Scientist: The target is a DUF2249 domain-containing protein from Deinococci, possibly just one domain of it. Its site is a largely hydrophobic patch of helices and neighbouring loops, and the binder is an 89-residue minibinder.

Target sequence: MGSRFLDNRGLEPPDPMIRTLEALEGMAPGEVLVIHNDRVPVYLLPQLADAGAEYQVEELPDGSARVRITKGA

Starting binder: SDEDMEEIDRILAKLRELAKKRVDPESPEAIELLSKLFKYHMKVRKNKEQRERFQKKAEELMDEIERMKSEDEEEAKEFLDALREVTGR

Computed backbone of the complex, before any changes:
Amino acid sequence: MGSRFLDNRGLEPPDPMIRTLEALEGMAPGEVLVIHNDRVPVYLLPQLADAGAEYQVEELPDGSARVRITKGA
Amino acid sequence: SDEDMEEIDRILAKLRELAKKRVDPESPEAIELLSKLFKYHMKVRKNKEQRERFQKKAEELMDEIERMKSEDEEEAKEFLDALREVTGR
């Protein structure tokens, strides 16, 4: 199963969160989305959990973050 | 719906108290409330009237926090930045 990728860097709030949640809405169970944001999207993470998705956060040396999101059942 | 607006009011009231107490907007309590506020933002944004009501309520809180800034400018700015992130204002 392939991964989808969204580059959210440089976008104005709340667009990074909206784009991510809209993409997640259209995904099949088990599908993976990777996002790249200017910083860790701390207000998005509880919404991912509430939606039943799993996620892994990687903070990068430049201060940006990648979040790997797996669509739940 | 009017129930959604009532819940939004309750969330904003709790956020007002956190801002008064200078709670870190990235603390667990603040994250829960701000994330929930964003969830309601997404729910109501599809209806023009509800979106405008939401925006008015958010702007009123942000104006109130702005007025808190006399001695605590940086802390008020952090909370305003968090609100901007979830409301787009």

Colleague: None of these binders has been made or tested, so all structures and outcomes are predictions. Initially, binder helices 2 and 4 and a loop surround target Tyr43, while helix 2 extends over target Met17, Ile18 and Leu21. Each trial is compared with the parent, the best design so far.

Scientist: Characterise the binding outcome of S35N, in helix 2.

Colleague: Impaired binding is predicted. Binder Ser35 hydrogen-bonds to the backbone of target Tyr43 and rests against Pro46. Asparagine only grazes that region, and binder Val86 also loses contact with Tyr43. The longer side chain probably cannot place its polar group where serine's hydroxyl fits.

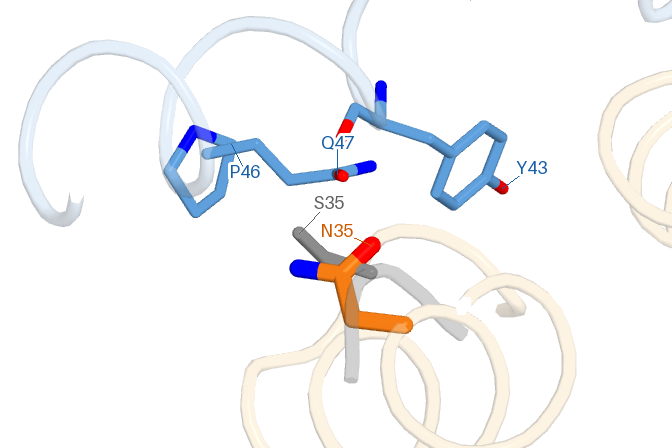
S35N beside target Tyr43, Pro46 and Gln47, with the old side chain gray, the new one orange and target residues blue. Dashes in these pictures mark polar contacts in a single prediction; the text goes by what most predictions agree on, which may be fewer bonds.

Scientist: Any binding penalty from M42P, further along that helix?

Colleague: None is predicted, and no bonus either. Proline gives up methionine's contact with target Ile18, but binder Lys43 now reaches Ile18 and forms a salt bridge with Asp15, while binder His41 meets target Pro14. These gains may offset the loss. The parent stays.

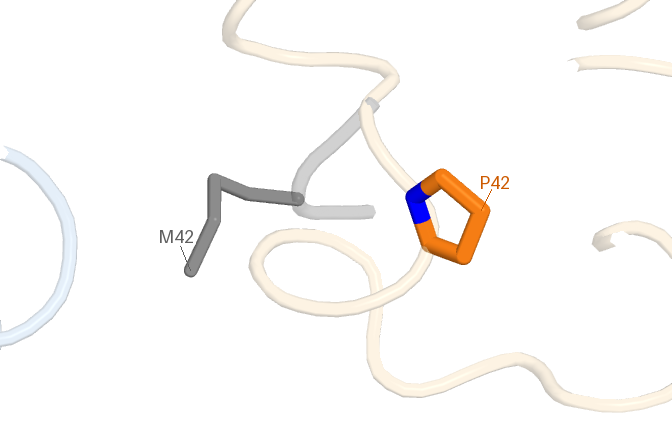
M42P, with the old binder laid onto the new pose and no target residue close enough to draw.

Scientist: How does F38W look for binding?

Colleague: Poor; predicted binding deteriorates. Binder Phe38, in helix 2, nestles against target Met17, Leu21 and Gln47. With tryptophan, the binder has no reliable placement. The larger ring may not fit there, but that is only an inference.

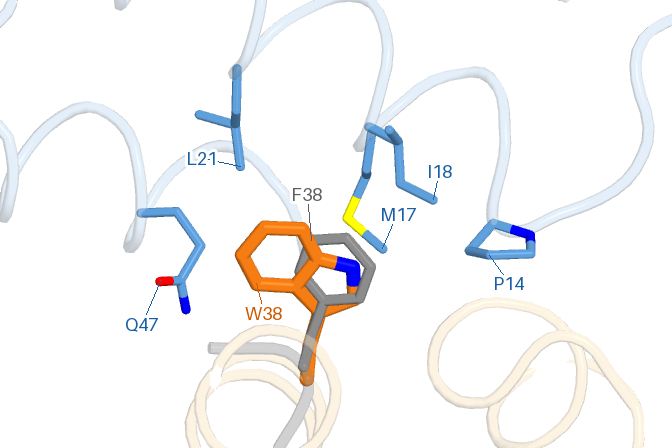
F38W with target Pro14, Met17, Ile18, Leu21 and Gln47.

Scientist: Is it true that K39S would leave binding unaffected?

Colleague: No, binding is expected to rise. Binder Lys39, in helix 2, only brushes target Gln47 and Asp50, whereas serine hydrogen-bonds to Gln47. A short polar group seems to serve better than a long, flexible one, even though binder Glu85 loses its salt bridge to target Arg39. This design becomes the parent.

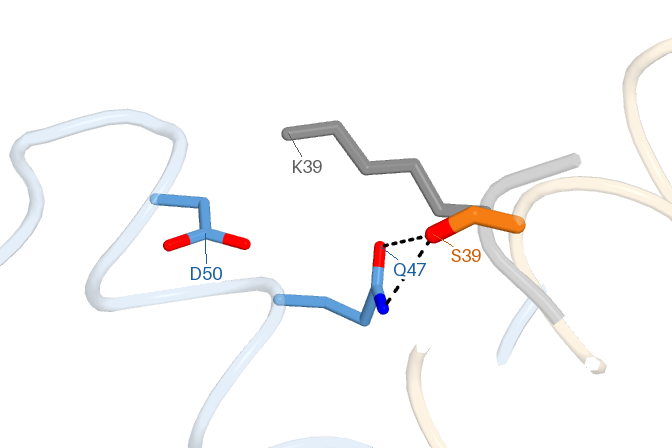
K39S with target Gln47 and Asp50.

Scientist: Would V23T with S39K help or hurt the interaction?

Colleague: Hurt, by prediction. Neither valine nor threonine at binder loop position 23 holds a steady target contact. Restoring lysine removes the hydrogen bond to target Gln47, though binder Glu85 gains contact with Pro13. The reversal is the likely cause, given the previous trial, but V23T may contribute.

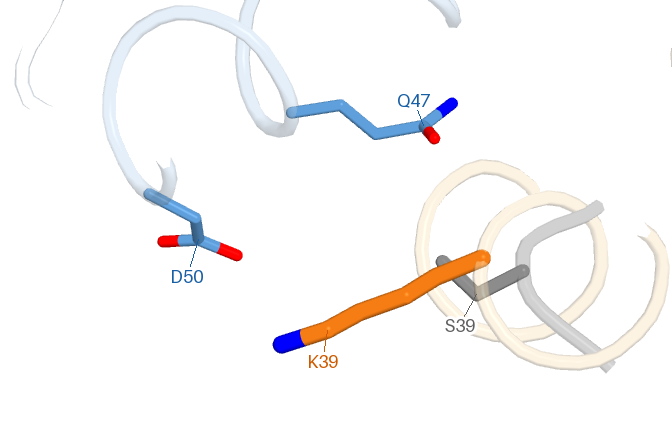
S39K with target Gln47 and Asp50.

Scientist: Rate P25W as a modification to binding.

Colleague: Very harmful, most likely. Binder Pro25 sits in the loop and hydrogen-bonds through its backbone to target Tyr43. With tryptophan, no dependable pose emerges. Proline's rigid ring may hold the loop in the shape that bond requires, or tryptophan may simply be too bulky.

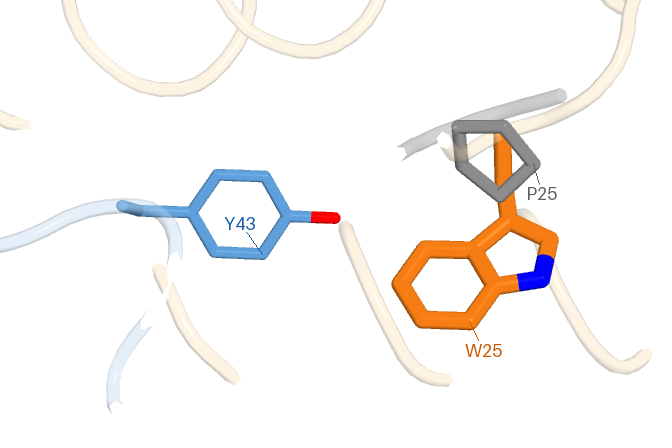
P25W with target Tyr43.

Scientist: Characterise the outcome of R45Y, in helix 2.

Colleague: Weaker binding is predicted. Binder Arg45 forms a salt bridge with target Glu22, which tyrosine exchanges for packing against Ile18. Binder Ser39 also loses its bond to target Gln47, while Glu85 regains its bridge to target Arg39. A neutral ring seems a poor substitute for the charge pairing.

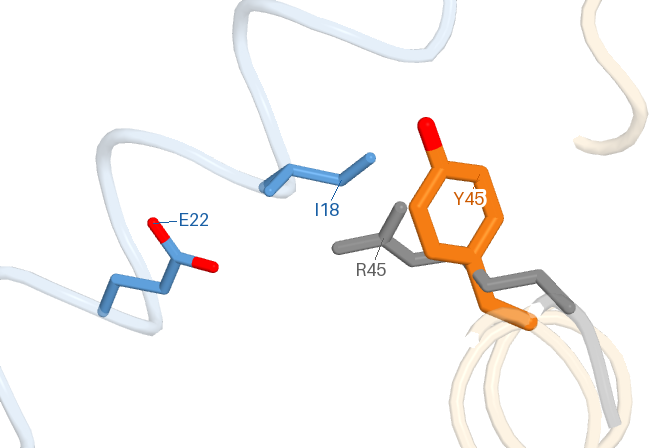
R45Y with target Ile18 and Glu22.

Scientist: Any penalty from L34A together with R45K?

Colleague: Yes, a predicted penalty. Alanine at 34, in helix 2, still touches target Tyr43, but binder Ser35 loses its bond to that residue's backbone. Lysine keeps the positive charge yet loses the bridge to target Glu22, only skimming Ile18. Arginine's reach may matter, although either mutation could be responsible.

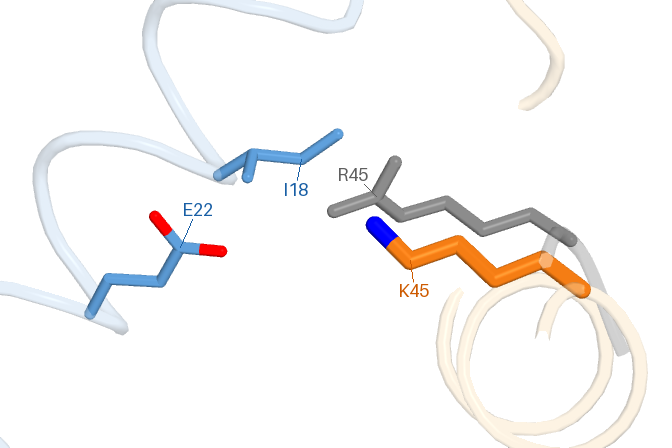
R45K with target Ile18 and Glu22.

Scientist: How do A82L and R84L look together, in helix 4?

Colleague: Very poor; predicted binding deteriorates sharply. Binder Ala82 lies against target Tyr43, and Arg84 grazes Pro13. With both leucines, the pose becomes uncertain. Crowding where alanine meets the tyrosine is plausible, but the pair leaves the cause unresolved.

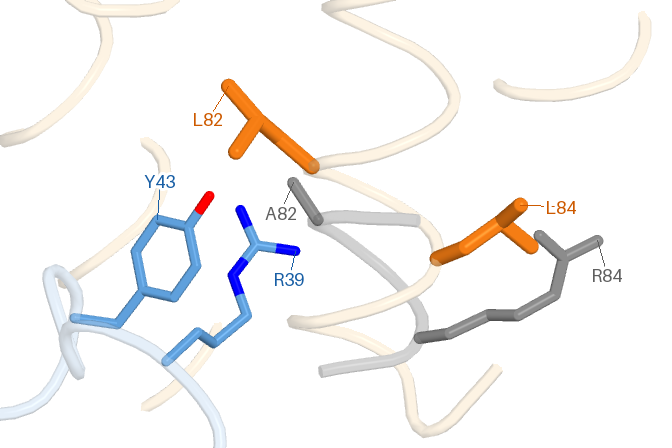
A82L and R84L with target Arg39 and Tyr43.

Scientist: Is it true that E26S with L34F would leave binding unaffected?

Colleague: No, modelled binding drops. Binder Glu26, in the loop, leans on target Val42, and serine keeps no steady contact, probably because it is too short. Phenylalanine at 34 meets target Tyr43, as leucine does.

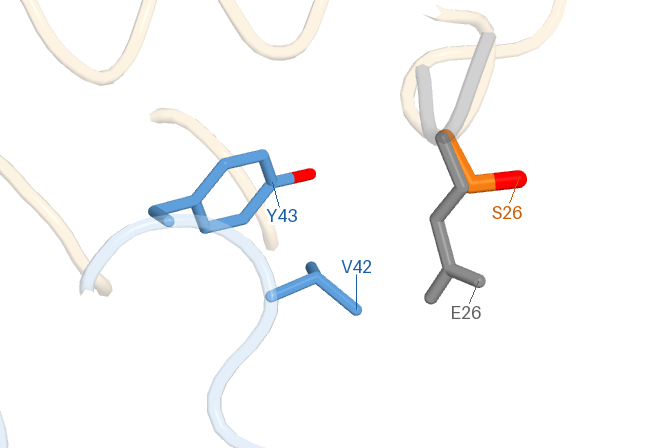
E26S with target Val42 and Tyr43.

Scientist: Would L34F alone help or hurt?

Colleague: Neither, really, in the prediction. The ring preserves hydrophobic contact with target Tyr43, although binder Ser35 loses its bond to that residue's backbone. The parent stays, and the comparison points to E26S as the liability in the previous trial.

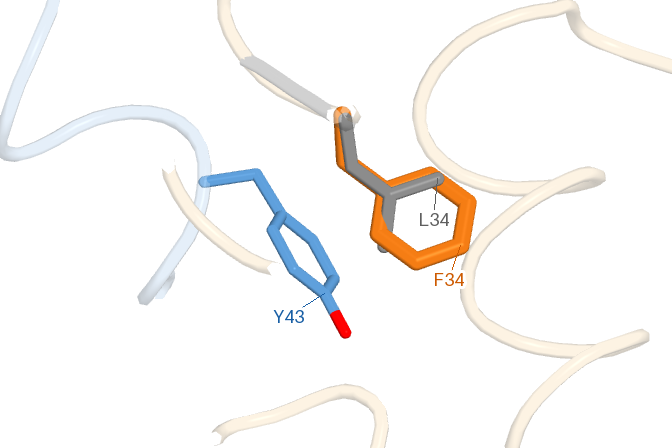
L34F with target Tyr43.

Scientist: Rate M62R in helix 3 combined with A76L in helix 4.

Colleague: Strongly beneficial, most likely. Neither position steadily touches the target, before or after. Elsewhere, binder His41 gains contact with target Pro14, and binder Arg84 forms a salt bridge with Glu12 and rests on Pro13. Binder Phe38 and Ser39 both let go of target Gln47. The mutations may alter how the helices sit, but the contacts don't reveal how, or which matters. Both enter the parent.

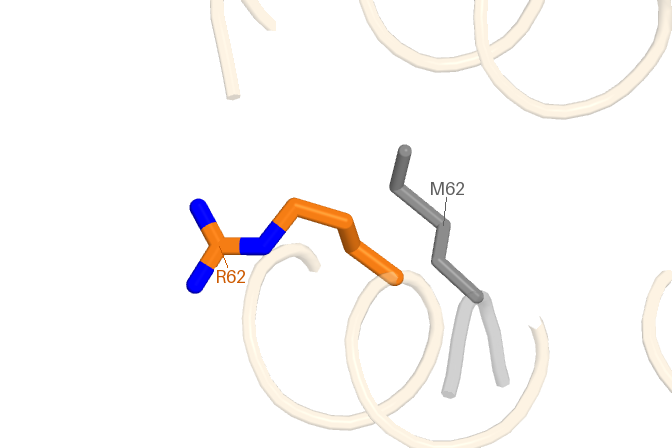
M62R, with no target residue close enough to draw.

Scientist: Characterise the outcome of H41M, in helix 2.

Colleague: Predicted binding is essentially unchanged. Methionine keeps histidine's contact with target Pro14 and adds Ile18, while binder Phe38 regains Gln47. A nonpolar chain suits those neighbours, but the added contacts bring no clear benefit, so His41 stays.

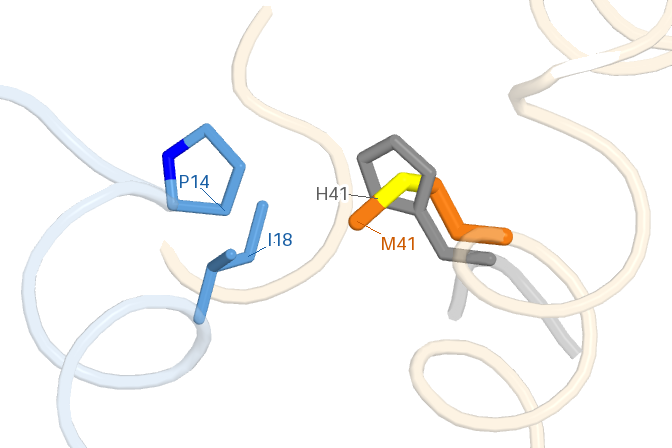
H41M with target Pro14 and Ile18.

Scientist: Any penalty from R45Y paired with E85D?

Colleague: Yes, a penalty is expected. In this parent, binder Arg45 touches target Ile18 and bridges to Glu22. Tyrosine keeps Ile18 but offers Glu22 only a hydrogen bond. In helix 4, the shorter Asp85 trades glutamate's packing on target Tyr43 for a salt bridge with Arg39, and binder Arg84 loses its bridge to Glu12. Either mutation could contribute.

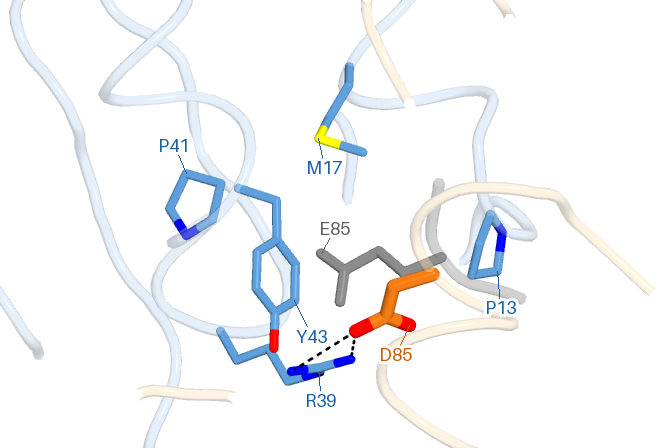
E85D with target Pro13, Met17, Arg39, Pro41 and Tyr43.

Scientist: How does R84Y look for binding?

Colleague: Unremarkable, with predicted binding about the same. Tyrosine replaces the salt bridge to target Glu12 with a hydrogen bond and still lies against Pro13, while binder Phe38 regains Gln47. A long side chain with a polar tip seems sufficient here, charged or not. The parent keeps arginine.

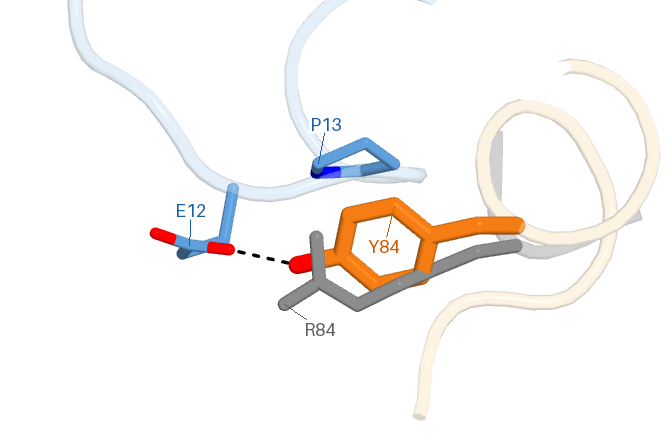
R84Y with target Glu12 and Pro13.

Scientist: Is it true that E26M with A82H would leave binding unaffected?

Colleague: No, computed binding falls steeply. In the parent, binder Glu26 contacts target Val42 and Ala82 contacts Tyr43; the variant has no trustworthy pose. As with leucine, a larger residue at 82 accompanies a large loss. That suggests limited room, although neither substitution is tried alone.

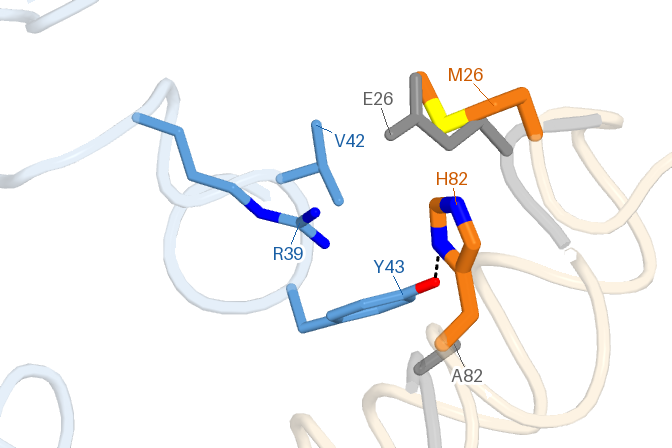
A82H and E26M with target Arg39, Val42 and Tyr43.

Scientist: Would L34F with H41Y help or hurt?

Colleague: Help, the predictions say. Binder Phe34 maintains contact with target Tyr43, and Tyr41 spans Pro14 and Ile18, where histidine reaches only Pro14. A broad ring may cover that nonpolar surface well, but methionine reaches both without benefit, so the contacts alone don't explain the gain. L34F is neutral in an earlier parent and H41Y is never isolated, so the pair shares the credit and both are carried forward.

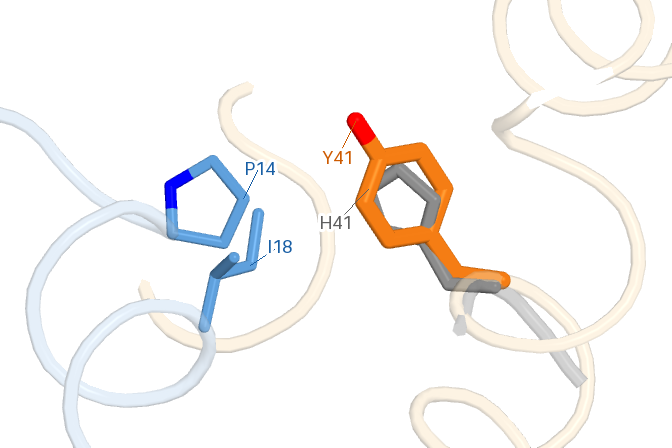
H41Y with target Pro14 and Ile18.

Scientist: Rate E26M combined with S35W.

Colleague: Very harmful, most likely. Met26 keeps contact with target Val42 and adds Tyr43. Binder Ser35 in this parent hydrogen-bonds to target Gln47 and the Tyr43 backbone, and touches Pro46. Tryptophan still bonds to Gln47 and reaches Leu21, but abandons Tyr43 and Pro46, while binder Met42 loses Leu21. Bulk at 35 probably disrupts a close fit, though E26M cannot be cleared.

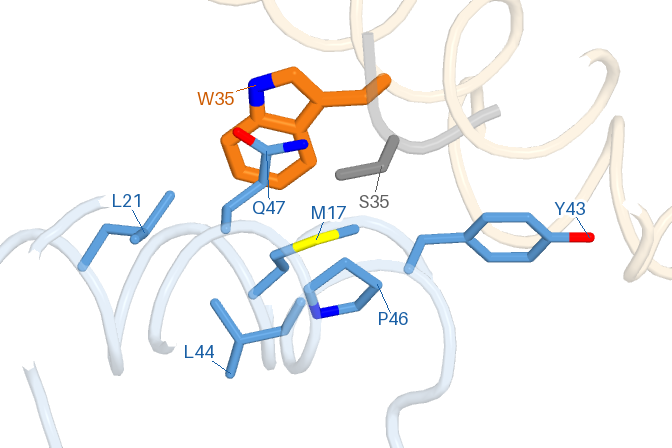
S35W with target Met17, Leu21, Tyr43, Leu44, Pro46 and Gln47.

Scientist: Which design is best overall?

Colleague: The one carrying L34F, K39S, H41Y, M62R and A76L. It is predicted to bind far better than the start, with a confidently modelled interface.

Final binder: SDEDMEEIDRILAKLRELAKKRVDPESPEAIELFSKLFSYYMKVRKNKEQRERFQKKAEELRDEIERMKSEDEEELKEFLDALREVTGR

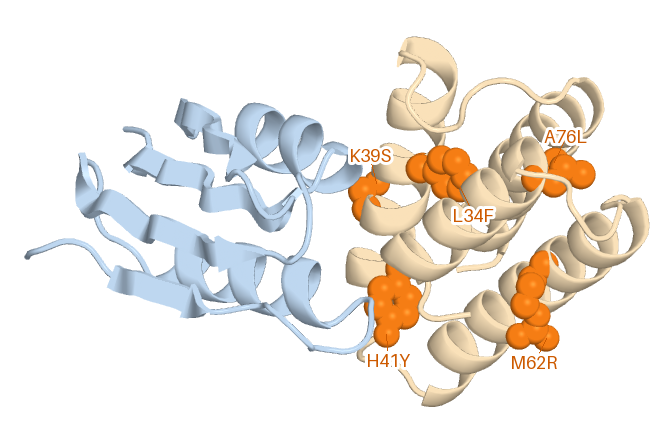
The final complex, with the target pale blue, the binder pale orange and side chains that differ from the start as orange spheres.

Scientist: What does this target want from a binder?

Colleague: The predictions favor a close fit around target Tyr43. Binder Pro25 supplies a backbone hydrogen bond, Ser35 a small hydroxyl, and Ile31, Phe34, Ala82, Glu85 and Val86 the surrounding packing. Glu26 has the length to reach neighbouring Val42.

Over target Pro14, Met17, Ile18 and Leu21, they favor aromatic and nonpolar cover from binder Phe38, Tyr41 and Met42, although Met42 appears replaceable. At the edges, binder Arg45 pairs with target Glu22, while arginine or tyrosine at 84 serves Glu12 and Pro13. Serine is preferred to lysine at 39, though its bond to Gln47 does not persist, and Arg62 with Leu76 helps without steady target contact.

The predictions argue against tryptophan at 25 or 38, larger residues at 35 and probably 82, serine at 26, and replacing Arg45. Extra contacts offer little when they displace those already holding Tyr43 and Glu22.